The target is the flagellar secretion chaperone FliS from Heliobacteriaceae.

Target sequence: MGGNQLSNADAYMTQKIMTSPPEELTTLLYDGALRFIKKGIVAIDEKNMLEAHQRIIRAQDIVIELMETLNMSQEISSQLMALYDFVLYCLVEGNVKKDKTHLNHAQELLQDMRDTWVEAIKQSRIQKTSPAPVNA

Starting minibinder: MSLKEILKELLKIAKELEENGNIDDAIDIIYYAIYLYRRYSKGGDEDPREIIIDMANMLSSLKRRR

Predicted starting complex, target first:
Amino acid sequence: MGGNQLSNADAYMTQKIMTSPPEELTTLLYDGALRFIKKGIVAIDEKNMLEAHQRIIRAQDIVIELMETLNMSQEISSQLMALYDFVLYCLVEGNVKKDKTHLNHAQELLQDMRDTWVEAIKQSRIQKTSPAPVNA
Amino acid sequence: MSLKEILKELLKIAKELEENGNIDDAIDIIYYAIYLYRRYSKGGDEDPREIIIDMANMLSSLKRRR
């Protein structure tokens, strides 16, 4: 008899999306990219190189979108760009060579960036004044 | 075909995948749809935000079932 709990969870997610769409959308993009990297690694282990290519390309697409939406007028944006450049380099090298070491490096760094982003959102909401969005 | 129509179709596909037990594929479709929204909704006259809210809610539900 947990039906009412599902309704409450849906309302909570809806409020979260509506109050901070650019910030929450960025978190979901990180999560999608990380998922596609994991699926690419699994596909390599399974020797399904076409699937590995497709999954890693989707992760690359998401990282490129994150890079293209950076607000370069922010001081931290050049540091973020350098990190995204390294993630993208690792994804491309890992995909070309089917090399899980580069893919793991990309995954680890992107995970750290995602976690830092989530913490930054929490801090800005505690102060009730958001800093200028890094991803416009 | 508008971005809104594309996102509605992807949500329909995700729901069909869920009904067939293909939970991982449904999650993949939703993440790709969120990317498309972010990529193509900027500067558009119509903002299909309500569809993205529906997708985010479905994503949360699907992740609990894995």

Every structure and outcome here is a computed view of the interface, not a laboratory measurement.

## Mutant 1

Up, down or flat: how does R38H with I53L affect binding?

Prediction: Up. On binder helix 2, H38 keeps the arginine's packing against target L25, L29 and E65, adds packing on T69, and hydrogen-bonds to E65 instead of T26 and T69. On helix 3, L53 still touches target M18 and also reaches I17. Elsewhere, binder R49 gains a hydrogen bond to the M18 backbone, and binder K42 loses its salt bridge with E65. Closer packing may explain the gain, though neither substitution can be credited alone. This mutant becomes the template, the best design so far and the basis for further substitutions.

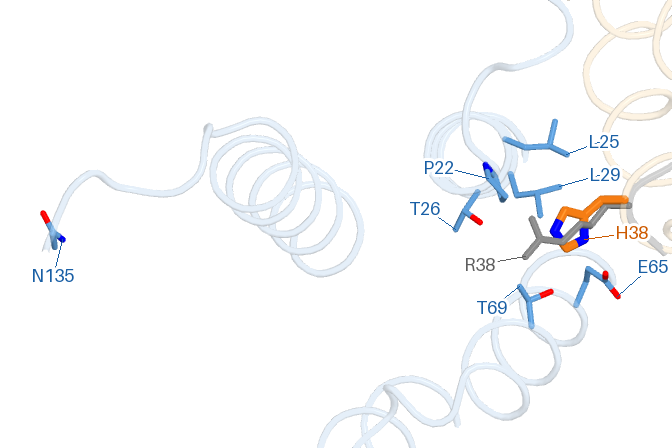
R38H, with the old side chain gray, the new one orange, and target residues including L25, L29, E65 and T69 blue. Only one of the repeated predictions is pictured each time, with dashes for its possible hydrogen bonds; a bond that most other predictions lack is treated as absent in the text.

## Mutant 2

Does D24S with Y32W impair binding to the target?

Prediction: No, it improves binding. Binder S24 keeps a backbone hydrogen bond to target R35 and trades the aspartate's salt bridge with R35 for hydrogen bonds to R35 and K39. Binder W32 rests against target R58, as the tyrosine does, and extends to F36. The larger ring plausibly buries more surface, but either substitution could be responsible. Both join the template.

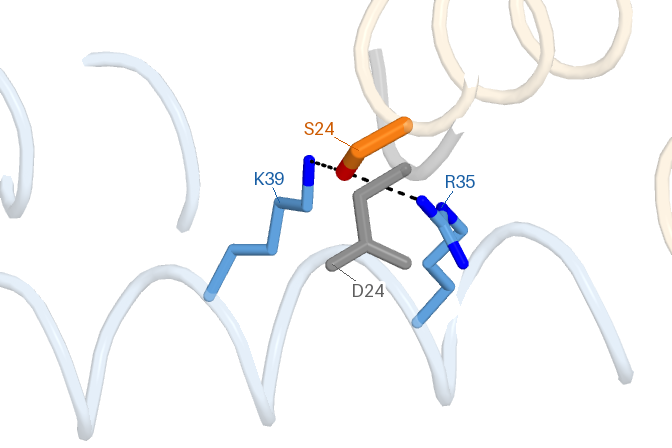
D24S beside target R35 and K39.

## Mutant 3

Is A56I deleterious to binding?

Prediction: No, it is advantageous. A56, on binder helix 3, makes no lasting contact with the target, whereas I56 reaches target L28. The larger nonpolar side chain probably fills space beside that leucine. A56I is carried forward.

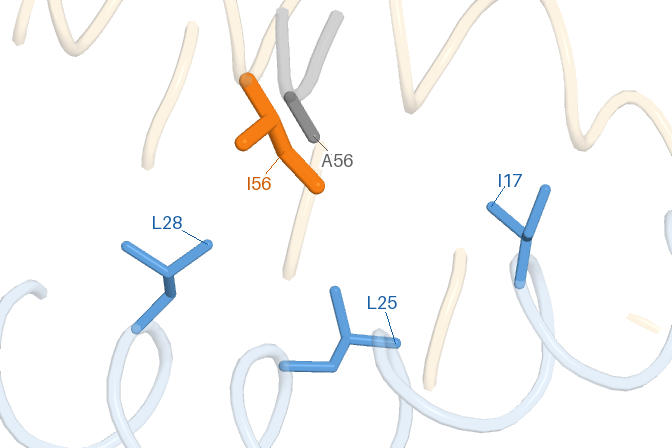
A56I with target I17, L25 and L28.

## Mutant 4

How should Y31D rank against the template in binding?

Prediction: Far below it. Binder Y31 lies against target D31, G32, R35 and F36, and with aspartate there, no reliable complex is modelled. Glycine has no side chain, so target G32 likely leaves a hollow that tyrosine fits. Aspartate would leave it unfilled and bring a negative charge near target D31.

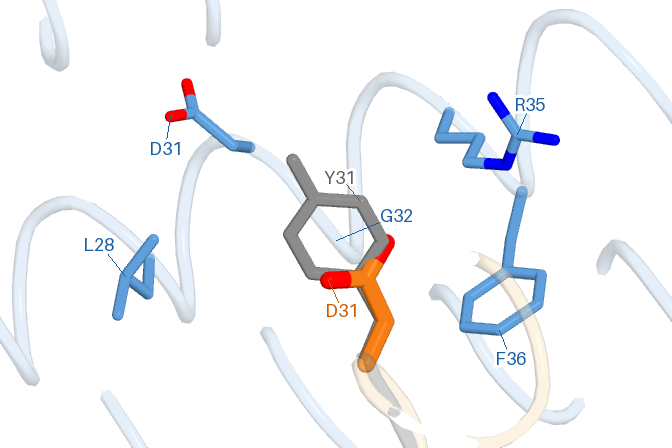
Y31D laid onto the template's pose, with target L28, D31, G32, R35 and F36.

## Mutant 5

Does binding go up, go down or stay flat with R39K?

Prediction: About flat. Binder R39 forms salt bridges with target E65 and E68. The lysine keeps the bridge and packing with E65 but loses E68, which suggests that the E68 pairing is dispensable. The template retains R39.

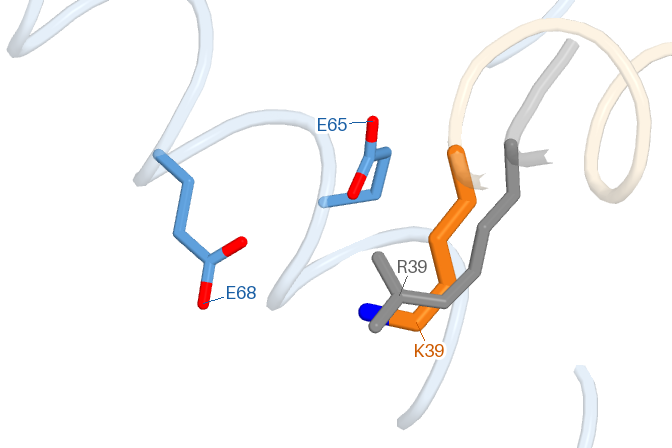
R39K near target E65 and E68.

## Mutant 6

Does I30V impair binding?

Prediction: Yes, binding is impaired. Neither isoleucine nor valine at this position of binder helix 2 touches the target consistently, so the contacts do not explain the loss. The smaller side chain may support the binder's own fold less well.

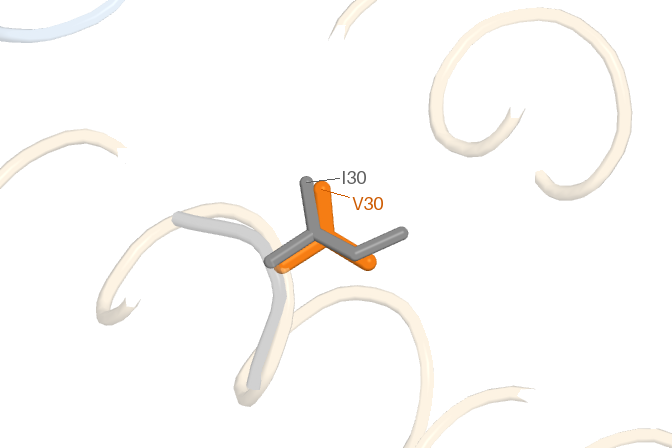
I30V, with no target residue near enough to draw.

## Mutant 7

Is I30V combined with R39K deleterious to binding?

Prediction: Yes, deleterious. Binder position 30 still makes no regular target contact, and the lysine again holds target E65 without E68. Binder Y31 also loses its packing on target F36, and binder W32 its packing on target D61. The single substitutions point to I30V as the likely cause.

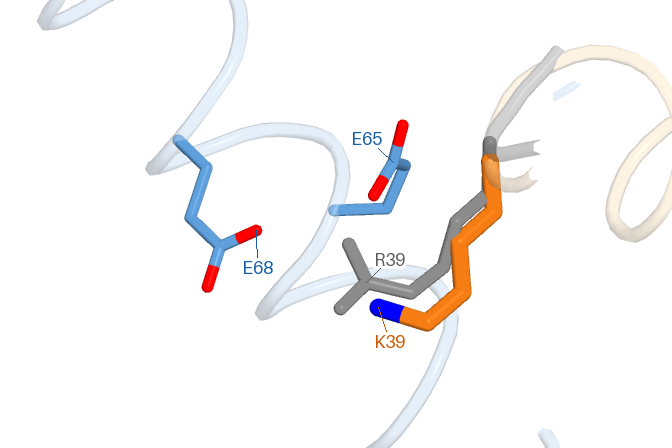
R39K with target E65 and E68, the template laid onto the mutant's pose.

## Mutant 8

Where does R39K with K63E rank against the template in binding?

Prediction: Roughly level with it. The new lysine pairs with target E65 but not E68, and binder L53 slips away from target M18. Position 63, on binder helix 3, has no persistent target contact with either charge, which may be why the reversal is tolerated. Neither substitution is kept.

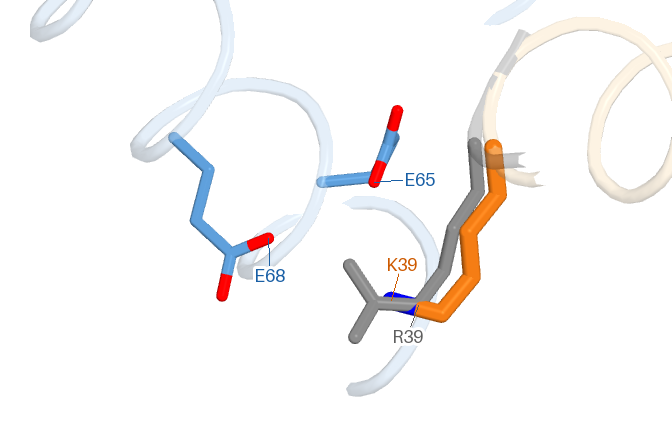
R39K alongside target E65 and E68.

## Mutant 9

Up, down or flat: what does Y31D with R39K do to binding?

Prediction: Sharply down. The mutant cannot be placed on the target with confidence, so its contacts are unknown. Y31D alone does the same and R39K alone is neutral, which implicates the loss of the binder's ring over target G32 and F36.

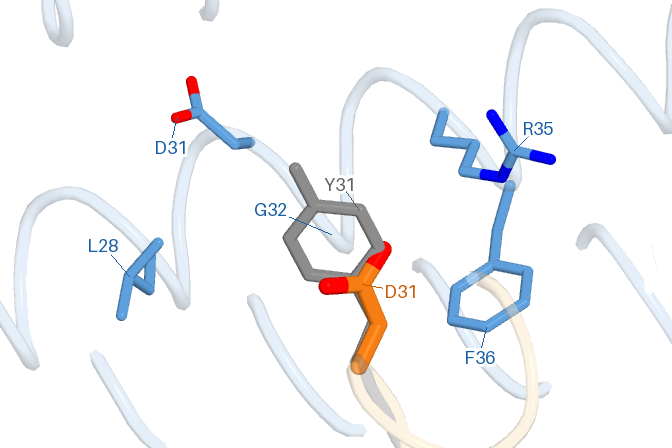
Y31D overlaid on the template's pose, near target D31, G32, R35 and F36.

## Mutant 10

Does Y31D with K63E impair binding?

Prediction: Yes, severely. Again no dependable bound arrangement emerges. Binder K63 has no stable target partner, and K63E is tolerated alongside R39K, so the missing Y31 packing is probably explanation enough.

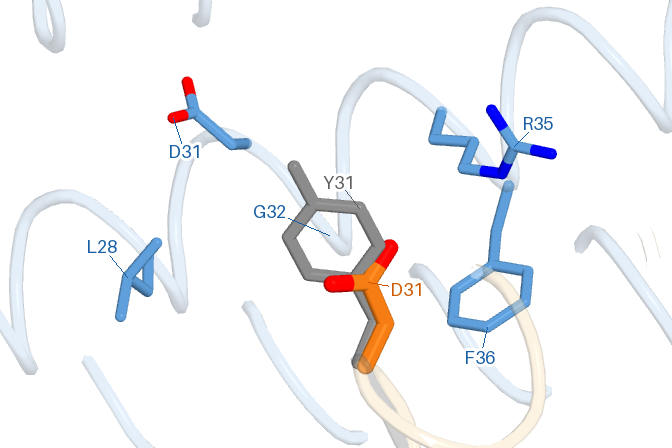
Y31D set on the template's pose, among target L28, D31, G32, R35 and F36.

## Mutant 11

Is W32N deleterious to binding?

Prediction: Yes, it is deleterious. In the template, binder W32 packs against target F36, R58 and D61, while N32 offers only a hydrogen bond to R58. A small polar amide apparently cannot replace a broad aromatic face, which can cover both a phenyl ring and the nonpolar stem of an arginine. W32 stays.

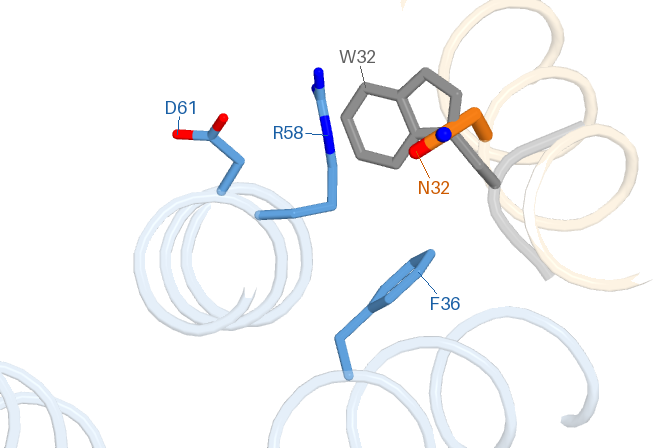
W32N with target F36, R58 and D61.

## Mutant 12

How should Y31D with D47E rank against the template in binding?

Prediction: Far below it. No trustworthy complex is modelled. D47 sits in a binder loop without lasting target contact, and glutamate preserves its charge. The fall most likely comes from removing binder Y31 from its site around target G32.

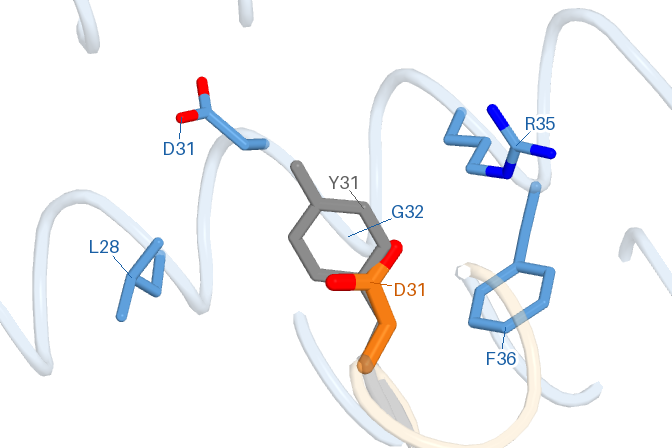
Y31D superposed on the template's pose, beside target D31, G32, R35 and F36.

## Mutant 13

Is binding up, down or flat with S60R?

Prediction: Essentially flat. S60, on binder helix 3, has no regular target partner, while R60 forms a salt bridge with target E24. The cost of ordering a flexible side chain and shedding water may offset the attraction. The template keeps S60.

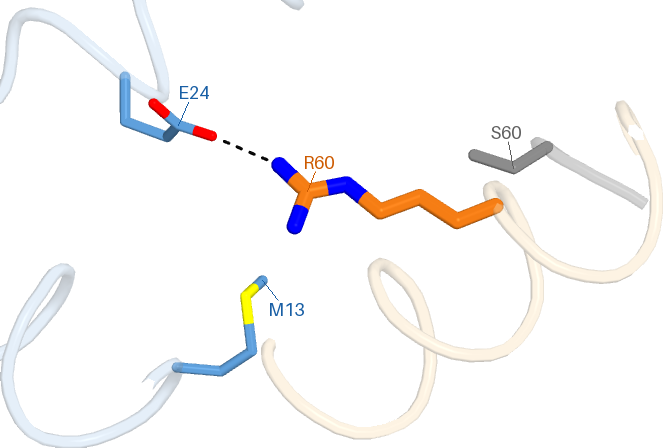
S60R with target M13 and E24.

## Mutant 14

Does Y31W with L53M impair binding?

Prediction: Yes, greatly. In the template, binder Y31 covers target D31, G32, R35 and F36, and binder L53 touches target M18. The mutant's placement is too uncertain to assign contacts. Tryptophan may be too bulky for a site that fits tyrosine, though a contribution from L53M cannot be excluded.

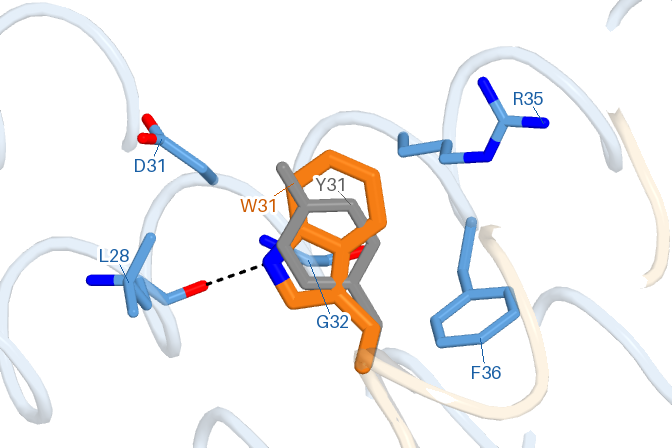
Y31W with target L28, D31, G32, R35 and F36.

## Mutant 15

Is D28P with R39Y deleterious to binding?

Prediction: Yes, strongly deleterious. No convincing complex is modelled. Proline removes the charge that pairs binder D28 with target R35, K39 and R55, and may distort helix 2. Tyrosine removes the charge that pairs binder R39 with target E65 and E68. Either or both could cause the loss.

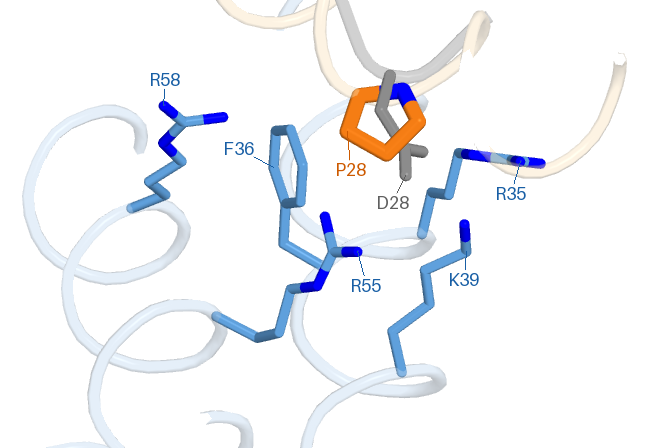
D28P laid onto the template's pose, with target R35, F36, K39, R55 and R58.

## Mutant 16

Where does R39Q with R49A rank against the template in binding?

Prediction: Far below it. The mutant has no reliable placement. Glutamine cannot form binder R39's salt bridges with target E65 and E68, and since lysine is tolerated there, the charge may be what matters. Binder R49 only grazes target M18 but could help stabilize the fold, so the cause remains unresolved.

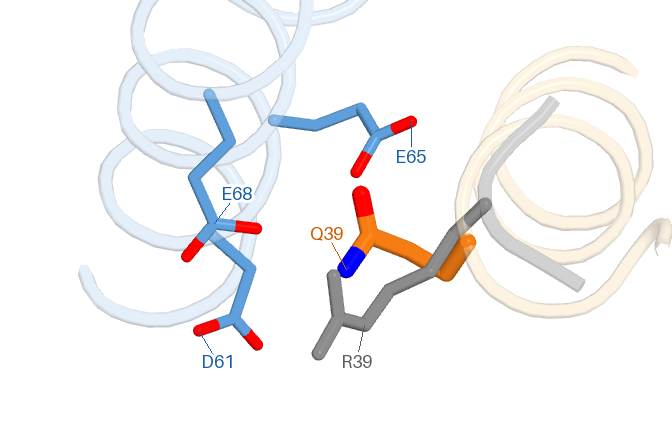
R39Q laid onto the template's pose, with target D61, E65 and E68.

## What the target wants

The best design overall is mutant 3, which carries D24S, Y32W, R38H, I53L and A56I. It has a confidently modelled interface and is predicted to bind far better than the start.

Final sequence: MSLKEILKELLKIAKELEENGNISDAIDIIYWAIYLYHRYSKGGDEDPREIILDMINMLSSLKRRR

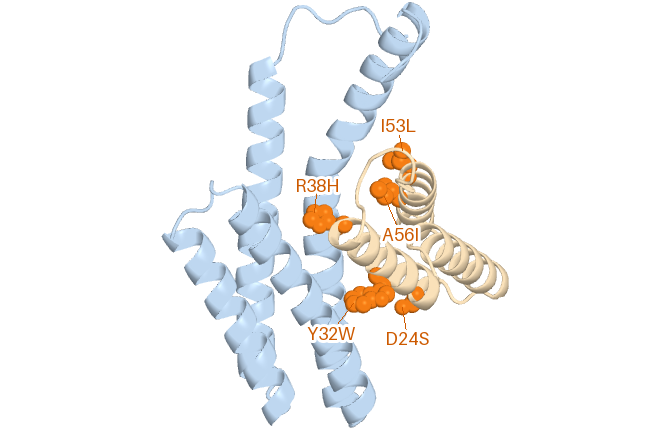
The whole final complex, with the target pale blue, the binder pale orange and side chains that differ from the start as orange spheres.

The predictions favor an interface carried by binder helix 2, with tyrosine at 31 over target G32 and F36, and a large aromatic at 32 against target F36, R58 and D61. Complementary charges flank these rings: an acid at binder 28 faces target R35, K39 and R55, and arginine or lysine at binder 39 faces target E65. On helix 3, a larger nonpolar side chain at 56 is favored against target L28. Binder S24, H38 and L53 also suit the modelled interface, although each arrives as part of a pair.

The predictions disfavor aspartate at binder 31, asparagine at 32, and valine at 30, even though that position lacks steady target contact. Evidence from paired substitutions also cautions against tryptophan at 31, proline at 28 and an uncharged residue at 39. An added salt bridge from position 60 brings no predicted benefit.